# An antibody interface on glycerol-3-phosphate dehydrogenase

The surface this antibody covers on bacterial glycerol-3-phosphate dehydrogenase is made of several helices and the loops between them. It mixes charged side chains with nonpolar ones, including a tryptophan in one loop.

Target sequence: MHVARIEHLLGRYGSMTSELLAIIKADSTMAEPLPGADDYLRAEVVYATTHEGALHVNDVLTRSTRISIESWDRGVAAAPVVAELMAPILGWSKAEQDAEAKQYLARVEAERLSQEQPDDASADAVRLGLDNAPKAP

The binder is an Fv, the paired variable domains of a heavy and a light chain.

Starting design: VH: QVQLQQSGPRLVRPSQTLSLTCAISGDSVSSTGYGWNWIRQSPSRGLEWLGYTYYKSRWYNDYAVSVKSRITVNPDTSRNQFTLQLNSVTPEDTALYYCARARGRGGINYWGQGTLVTVSS VL: QSALTQPASVSGSPGQSITISCTGTSSSDIRYNPVSWYQQHPDKAPKVLLYYGIPDDSGVSSRFSGSKSGNTASLTISGLQAEDQADYHCSSYTSSKGVVFGGGTKLTVL

All structures and binding effects described here come from computation, and none is measured in a laboratory. Residues are numbered sequentially along each chain, not by an antibody numbering scheme. Each design is made from, and compared with, the baseline, meaning the best design so far.

## The helices bearing target Asp98 and Val76

The first design has glutamate in place of heavy Ser31, which hydrogen bonds to target Arg112 and Glu116, and aspartate in place of light Ile54, which rests against target Asp98, Ala101 and Lys102. With these mutations, the predicted association with the target deteriorates sharply. No reliable pose emerges, but each new carboxylate may be repelled by an acidic neighbour, target Glu116 or Asp98.

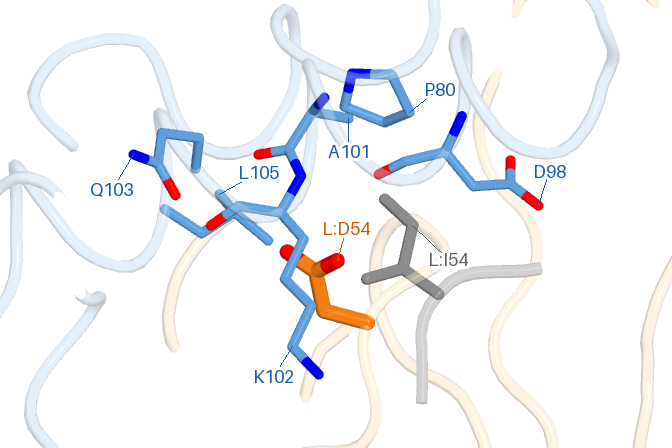
Aspartate (orange) in place of light Ile54 (gray), laid onto the earlier pose, with target residues in blue, including Asp98, Ala101 and Lys102. Throughout, dashed lines are the polar contacts of just the one model drawn; the description keeps to bonds found in a majority of the models.

The next design puts leucine in place of heavy Arg103, a CDR-H3 residue lying against target Val76. This mutation boosts predicted affinity and enters the baseline. Leucine keeps the same contact, and probably suits the nonpolar valine better because it brings no charge that must be drawn out of water.

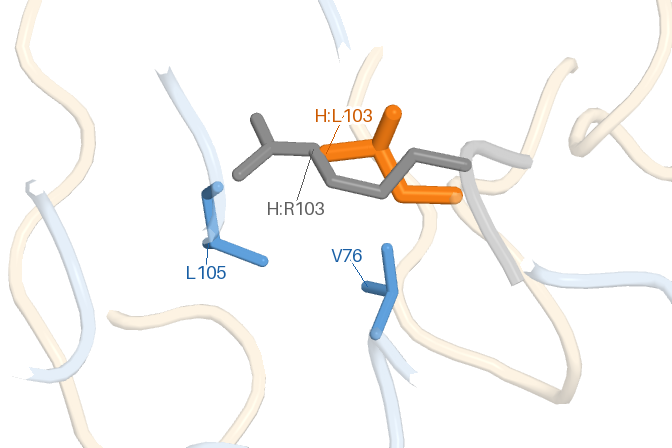
Leucine in place of heavy Arg103, with target Val76 and Leu105.

## Around target Trp72, Glu32 and Arg112

Histidine in place of heavy Tyr54 and arginine in place of heavy Lys56 alter two neighbours of target Trp72; the lysine also bonds to the backbone of target Ile69 and Glu70. The same design has arginine in place of light Tyr32, which touches target Thr29, Glu32 and Arg42, and alanine in place of light Pro34, which touches target Pro35 and Pro80.

According to the prediction, these mutations make the binder worse at holding the target. Light Arg32 gains a salt bridge to target Glu32, but contacts with target Thr29, Pro35 and Ile69 disappear, and heavy Tyr52 leaves Trp72. The lost fit may outweigh the new charge pair.

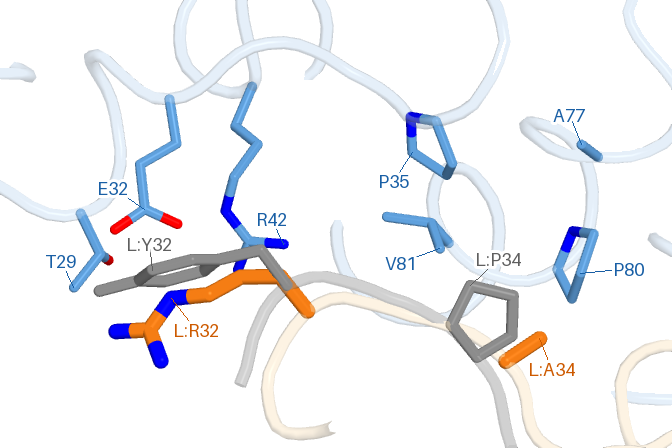
Arginine in place of light Tyr32 and alanine in place of light Pro34, with target Thr29, Glu32, Pro35, Arg42 and Pro80.

Consider threonine in place of heavy Arg105, which leans on target Trp72. With this mutation, the modelled association seems to hold. Threonine also reaches Trp72, suggesting that the long cationic side chain is dispensable. The baseline keeps arginine.

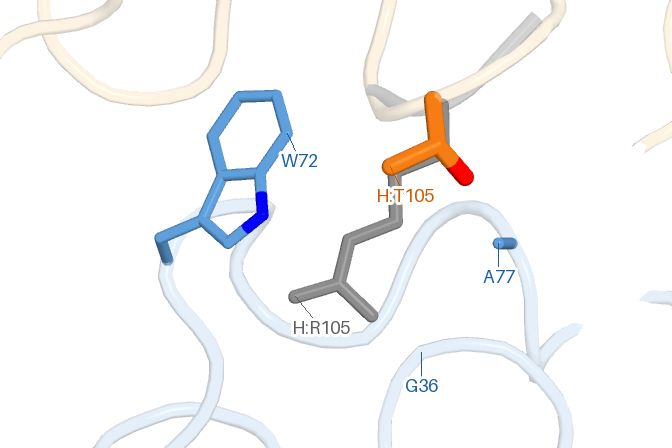
Threonine in place of heavy Arg105, with target Gly36, Trp72 and Ala77.

Another design has arginine in place of heavy Leu103, beside target Val76. It adds asparagine in place of heavy Tyr60, leucine in place of heavy Ile108 and proline in place of light Asn33, all positions with little or no target contact. The combination severely compromises predicted affinity. Heavy Arg103 only grazes target Val76 and Arg112, and the latter loses its bonds to heavy Asp27, Ser31 and Tyr34. Repulsion between the arginines is plausible, though the other mutations may contribute.

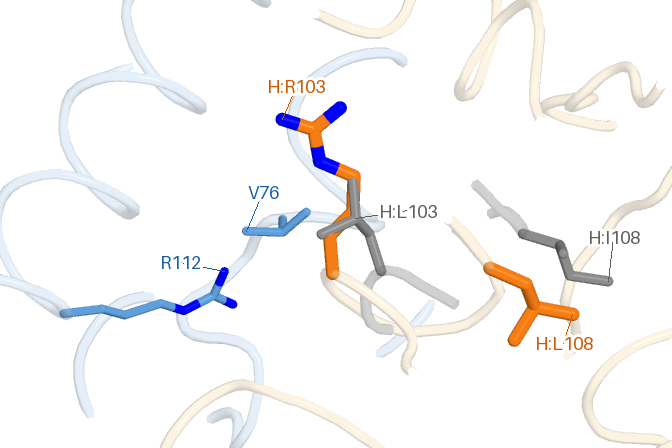
Arginine in place of heavy Leu103 and leucine in place of heavy Ile108, with target Val76 and Arg112.

Now take leucine in place of heavy Gly35, methionine in place of heavy Tyr54, tyrosine in place of heavy Arg105 and threonine in place of light Tyr32. The glycine skims target Trp72, the next two residues press against it, and light Tyr32 covers target Thr29, Glu32 and Arg42. In the prediction, this set makes the binder far worse at holding the target. Without a dependable pose, crowding at the glycine and loss of the light-chain ring remain guesses.

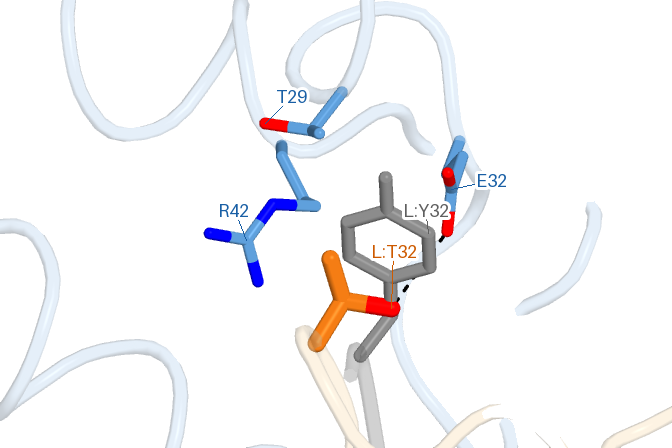
Threonine in place of light Tyr32, with target Thr29, Glu32 and Arg42.

A design confined to the heavy chain has threonine in place of Asp27, tyrosine in place of Gly33, glutamate in place of Tyr54 and threonine in place of Arg105. Asp27 forms a salt bridge with target Arg112, while the others border target Trp72, the glycine only loosely. With these mutations, the computed association seems about the same, and the baseline stands.

The pose shifts: heavy Tyr33 hydrogen bonds to target Glu111 and Gln115, heavy Glu54 to target Trp72, and heavy Thr105 to target Asp73. These gains may simply offset losses that include the salt bridge.

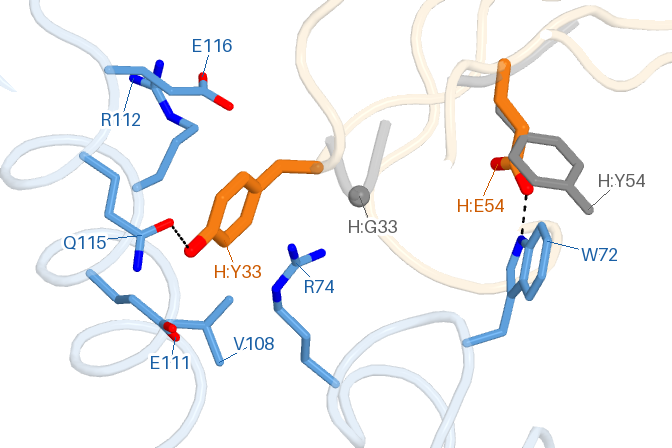
Tyrosine in place of heavy Gly33 and glutamate in place of heavy Tyr54, with the old binder laid onto the new pose near target Trp72, Glu111 and Gln115.

Next comes arginine in place of heavy Tyr52, a CDR-H2 ring set against target Trp72. The mutation compromises predicted affinity. Arginine scarcely reaches the tryptophan, and heavy Lys56 loses its bond to target Ile69. A flexible, charged side chain is probably a poor substitute for this ring contact.

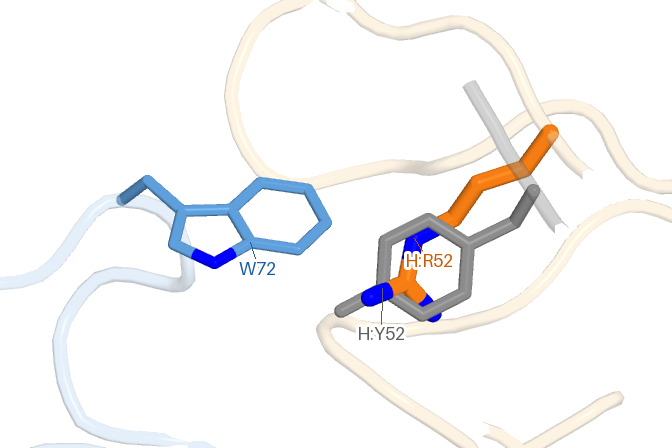
Arginine in place of heavy Tyr52, with target Trp72.

The following design pairs valine in place of heavy Ser31, which hydrogen bonds to target Arg112, with tryptophan in place of heavy Tyr54, beside target Trp72. According to the prediction, the pair makes the binder better at holding the target, and both are carried forward.

Valine lies against target Arg112 and Glu116, and the new tryptophan against Trp72. Arg112 now bonds to the backbone of heavy Gly33 and Leu103, giving up its polar links to heavy Asp27 and Tyr34. This rearrangement or the added nonpolar surface may help, but neither mutation is tested alone.

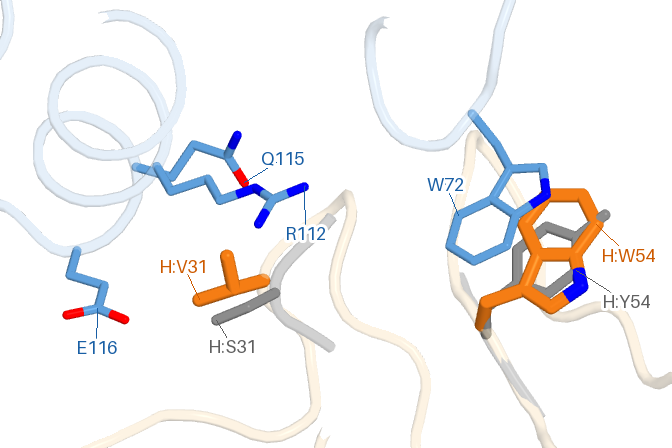
Valine in place of heavy Ser31 and tryptophan in place of heavy Tyr54, with target Trp72, Arg112 and Glu116.

Here tyrosine in place of heavy Arg105 accompanies asparagine in place of heavy Tyr60, phenylalanine in place of light Tyr32 and glutamate in place of light Asp57. In this baseline, Arg105 touches target Gly36, Ser71 and Trp72 and pairs with Asp73, while Tyr60 has no lasting contact. Light Tyr32 covers target Thr29, Glu32 and Arg42, and light Asp57 pairs with target Lys102. With these mutations, the predicted association improves, and all four join the baseline.

Heavy Tyr105 fits against target Gly36, Trp72, Asp73 and Ala77, and both it and heavy Tyr52 hydrogen bond to Trp72. Light Phe32 keeps the old ring's contacts, light Glu57 adds packing to its salt bridge, and heavy Asn60 stays unengaged. Closer packing is a likely reason, although the credit cannot be divided.

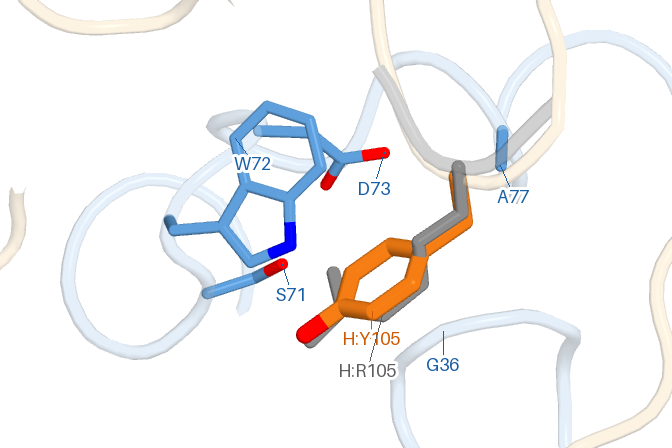
Tyrosine in place of heavy Arg105, with target Gly36, Trp72, Asp73 and Ala77.

## Target Glu109, Pro80 and the Trp72 loop

One design puts aspartate in place of both heavy Gly33 and heavy Tyr34, leucine in place of light Pro34 and methionine in place of light Tyr52. Together the heavy residues engage target Glu109 and Arg112, and the light residues cover target Pro35, Val76, Ala77 and Pro80. These mutations greatly compromise computed affinity. The pose is too uncertain to read, but added acids near Glu109 and the removal of two rings could both be costly.

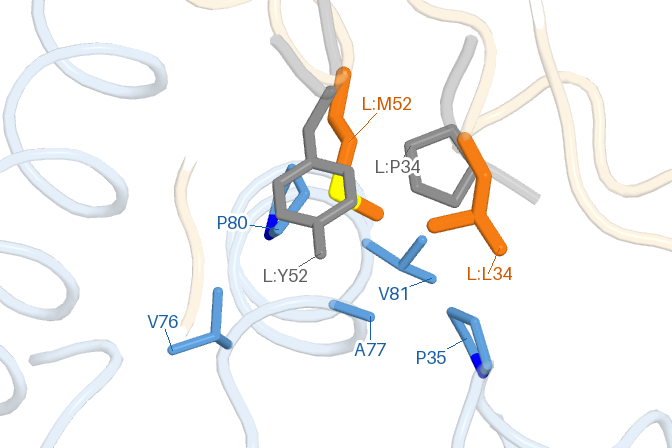
Methionine in place of light Tyr52 and leucine in place of light Pro34, laid onto the earlier pose near target Pro35, Val76, Ala77 and Pro80.

Glutamate in place of heavy Tyr34 changes a residue that hydrogen bonds to target Glu109 and lies against both it and Arg112. The prediction is that this makes the binder far worse at holding the target. Glutamate forms a salt bridge with Arg112 but loses Glu109, and backbone bonds from heavy Leu103 and Tyr105 disappear. A neutral ring can apparently serve both oppositely charged neighbours, whereas an acid suits only one.

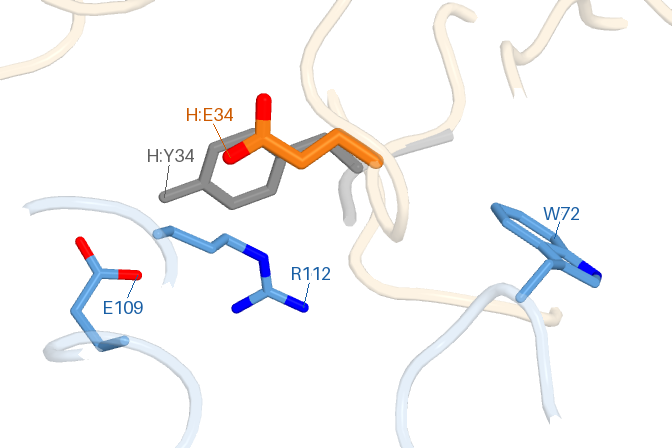
Glutamate in place of heavy Tyr34, with target Trp72, Glu109 and Arg112.

The next design has leucine in place of heavy Tyr55, isoleucine in place of heavy Gly104, phenylalanine in place of light Tyr52 and arginine in place of light Ser95. Light Tyr52 sits on target Val76, Ala77 and Pro80; the heavy residues merely brush the Trp72 region, and the serine brushes target Asp38. With this set, the modelled association deteriorates steeply. No trustworthy pose explains why, although isoleucine may not fit where glycine does.

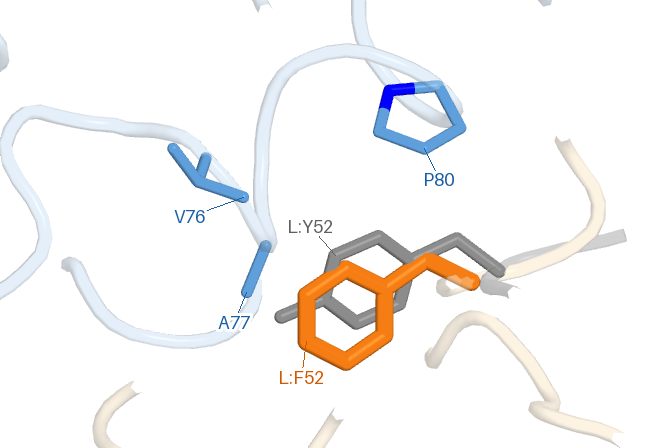
Phenylalanine in place of light Tyr52, with target Val76, Ala77 and Pro80.

Glutamate in place of heavy Gly35 comes with leucine in place of heavy Tyr52. The glycine hardly meets target Trp72, whereas the tyrosine rests on it and hydrogen bonds to it. The pair severely compromises predicted affinity. In a shifted pose, glutamate meets Trp72, leucine makes no stable contact, and heavy Tyr105 loses its backbone bond to target Asp73. The mutations probably distort the pocket that receives the tryptophan.

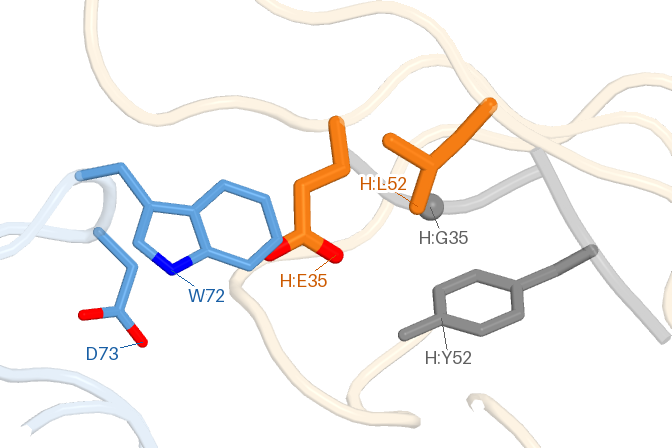
Glutamate in place of heavy Gly35 and leucine in place of heavy Tyr52, with target Trp72 and Asp73.

## Target Thr29 to Arg42 and neighbouring surfaces

Take serine in place of light Phe32, which covers target Thr29, Glu32 and Arg42, and lysine in place of light Ile54, which touches target Ala101 and Lys102. According to the prediction, these leave the binder far worse at holding the target. Serine hydrogen bonds to Glu32 and lysine pairs with target Asp98, but both positions lose their packing. Polar bonds, which compete with water, seem poor compensation.

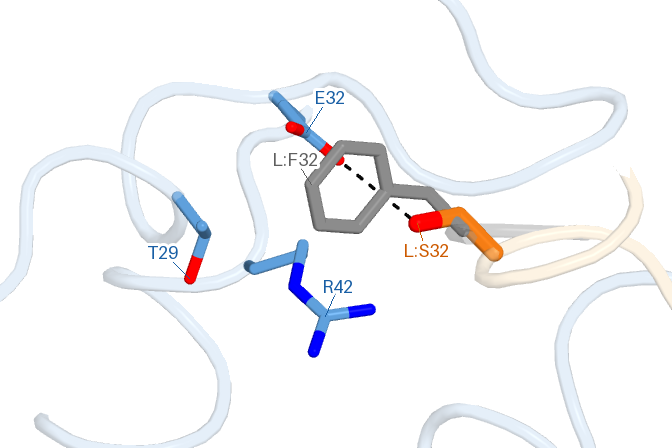
Serine in place of light Phe32, with target Thr29, Glu32 and Arg42.

Another design has histidine in place of light Phe32, on that same patch, and tryptophan in place of light Tyr52, over target Val76, Ala77 and Pro80. With these rings, the computed association seems to deteriorate. Both keep their partners, and histidine adds a hydrogen bond to target Arg42. The local contacts do not explain the decline, though lost interactions elsewhere, at target Glu109 and Lys102, may matter.

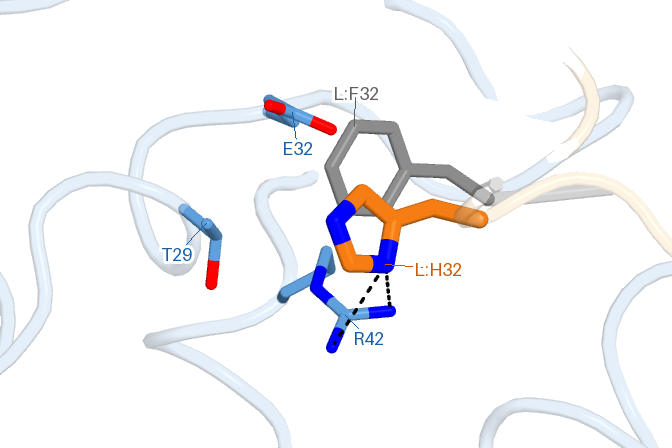
Histidine in place of light Phe32, with target Thr29, Glu32 and Arg42.

Tyrosine in place of heavy Trp54 and glutamine in place of heavy Tyr105 alter two partners of target Trp72; Tyr105 also touches target Gly36, Asp73 and Ala77. The mutations spare predicted affinity, and the baseline is unchanged. Tyrosine still meets Trp72, while glutamine retains Gly36 and the backbone bond to Asp73. These preserved contacts may be sufficient.

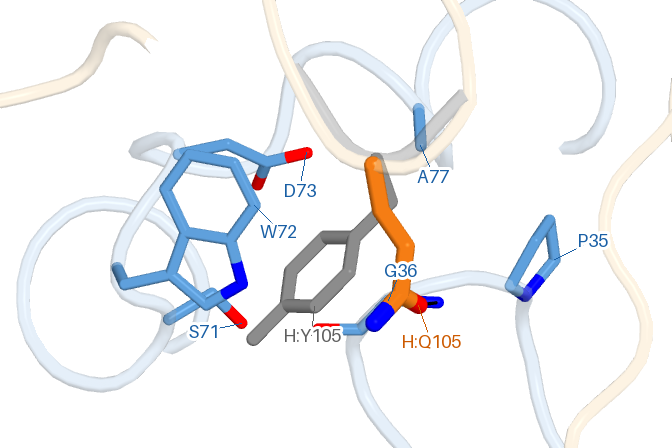
Glutamine in place of heavy Tyr105, with target Gly36, Trp72, Asp73 and Ala77.

## The whole interface

The best design overall carries heavy Val31, Trp54, Asn60, Leu103 and Tyr105, with light Phe32 and Glu57. Its predicted binding is far better than that of the starting design.

Final design: VH: QVQLQQSGPRLVRPSQTLSLTCAISGDSVSVTGYGWNWIRQSPSRGLEWLGYTWYKSRWNNDYAVSVKSRITVNPDTSRNQFTLQLNSVTPEDTALYYCARALGYGGINYWGQGTLVTVSS VL: QSALTQPASVSGSPGQSITISCTGTSSSDIRFNPVSWYQQHPDKAPKVLLYYGIPDESGVSSRFSGSKSGNTASLTISGLQAEDQADYHCSSYTSSKGVVFGGGTKLTVL

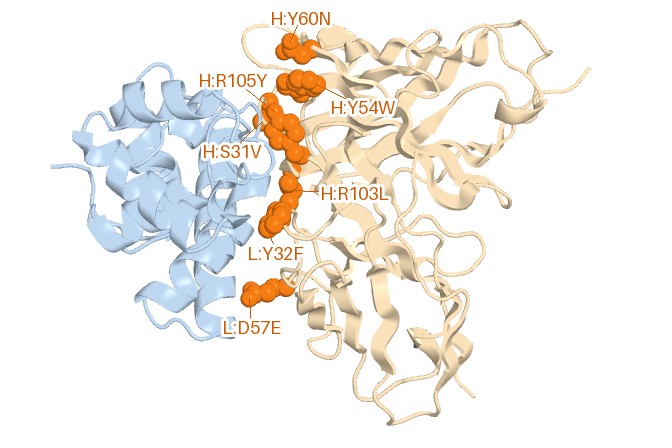
The final complex, with the target pale blue, the binder pale orange and side chains that differ from the start as orange spheres.

The predictions favor enclosing target Trp72 with tyrosine at heavy 52, tyrosine or tryptophan at heavy 54, and lysine at heavy 56. Heavy 105 is more tolerant, accepting threonine or glutamine in some settings. Near target Val76, they prefer leucine to arginine at heavy 103. Target Glu109 and Arg112 are best served by tyrosine at heavy 34, with heavy Val31 and backbone hydrogen bonds also holding Arg112.

On the light chain, where all the evidence comes from combined mutations, the predictions favor phenylalanine or tyrosine at 32, proline at 34 and tyrosine at 52. Beside target Lys102, they favor isoleucine at light 54 and an acidic residue at light 57.

They discourage acids at heavy 34 and, less certainly, bulky replacements for heavy Gly35 and Gly104. Above all, they argue against giving up a well-fitted ring or nonpolar side chain merely to gain a salt bridge.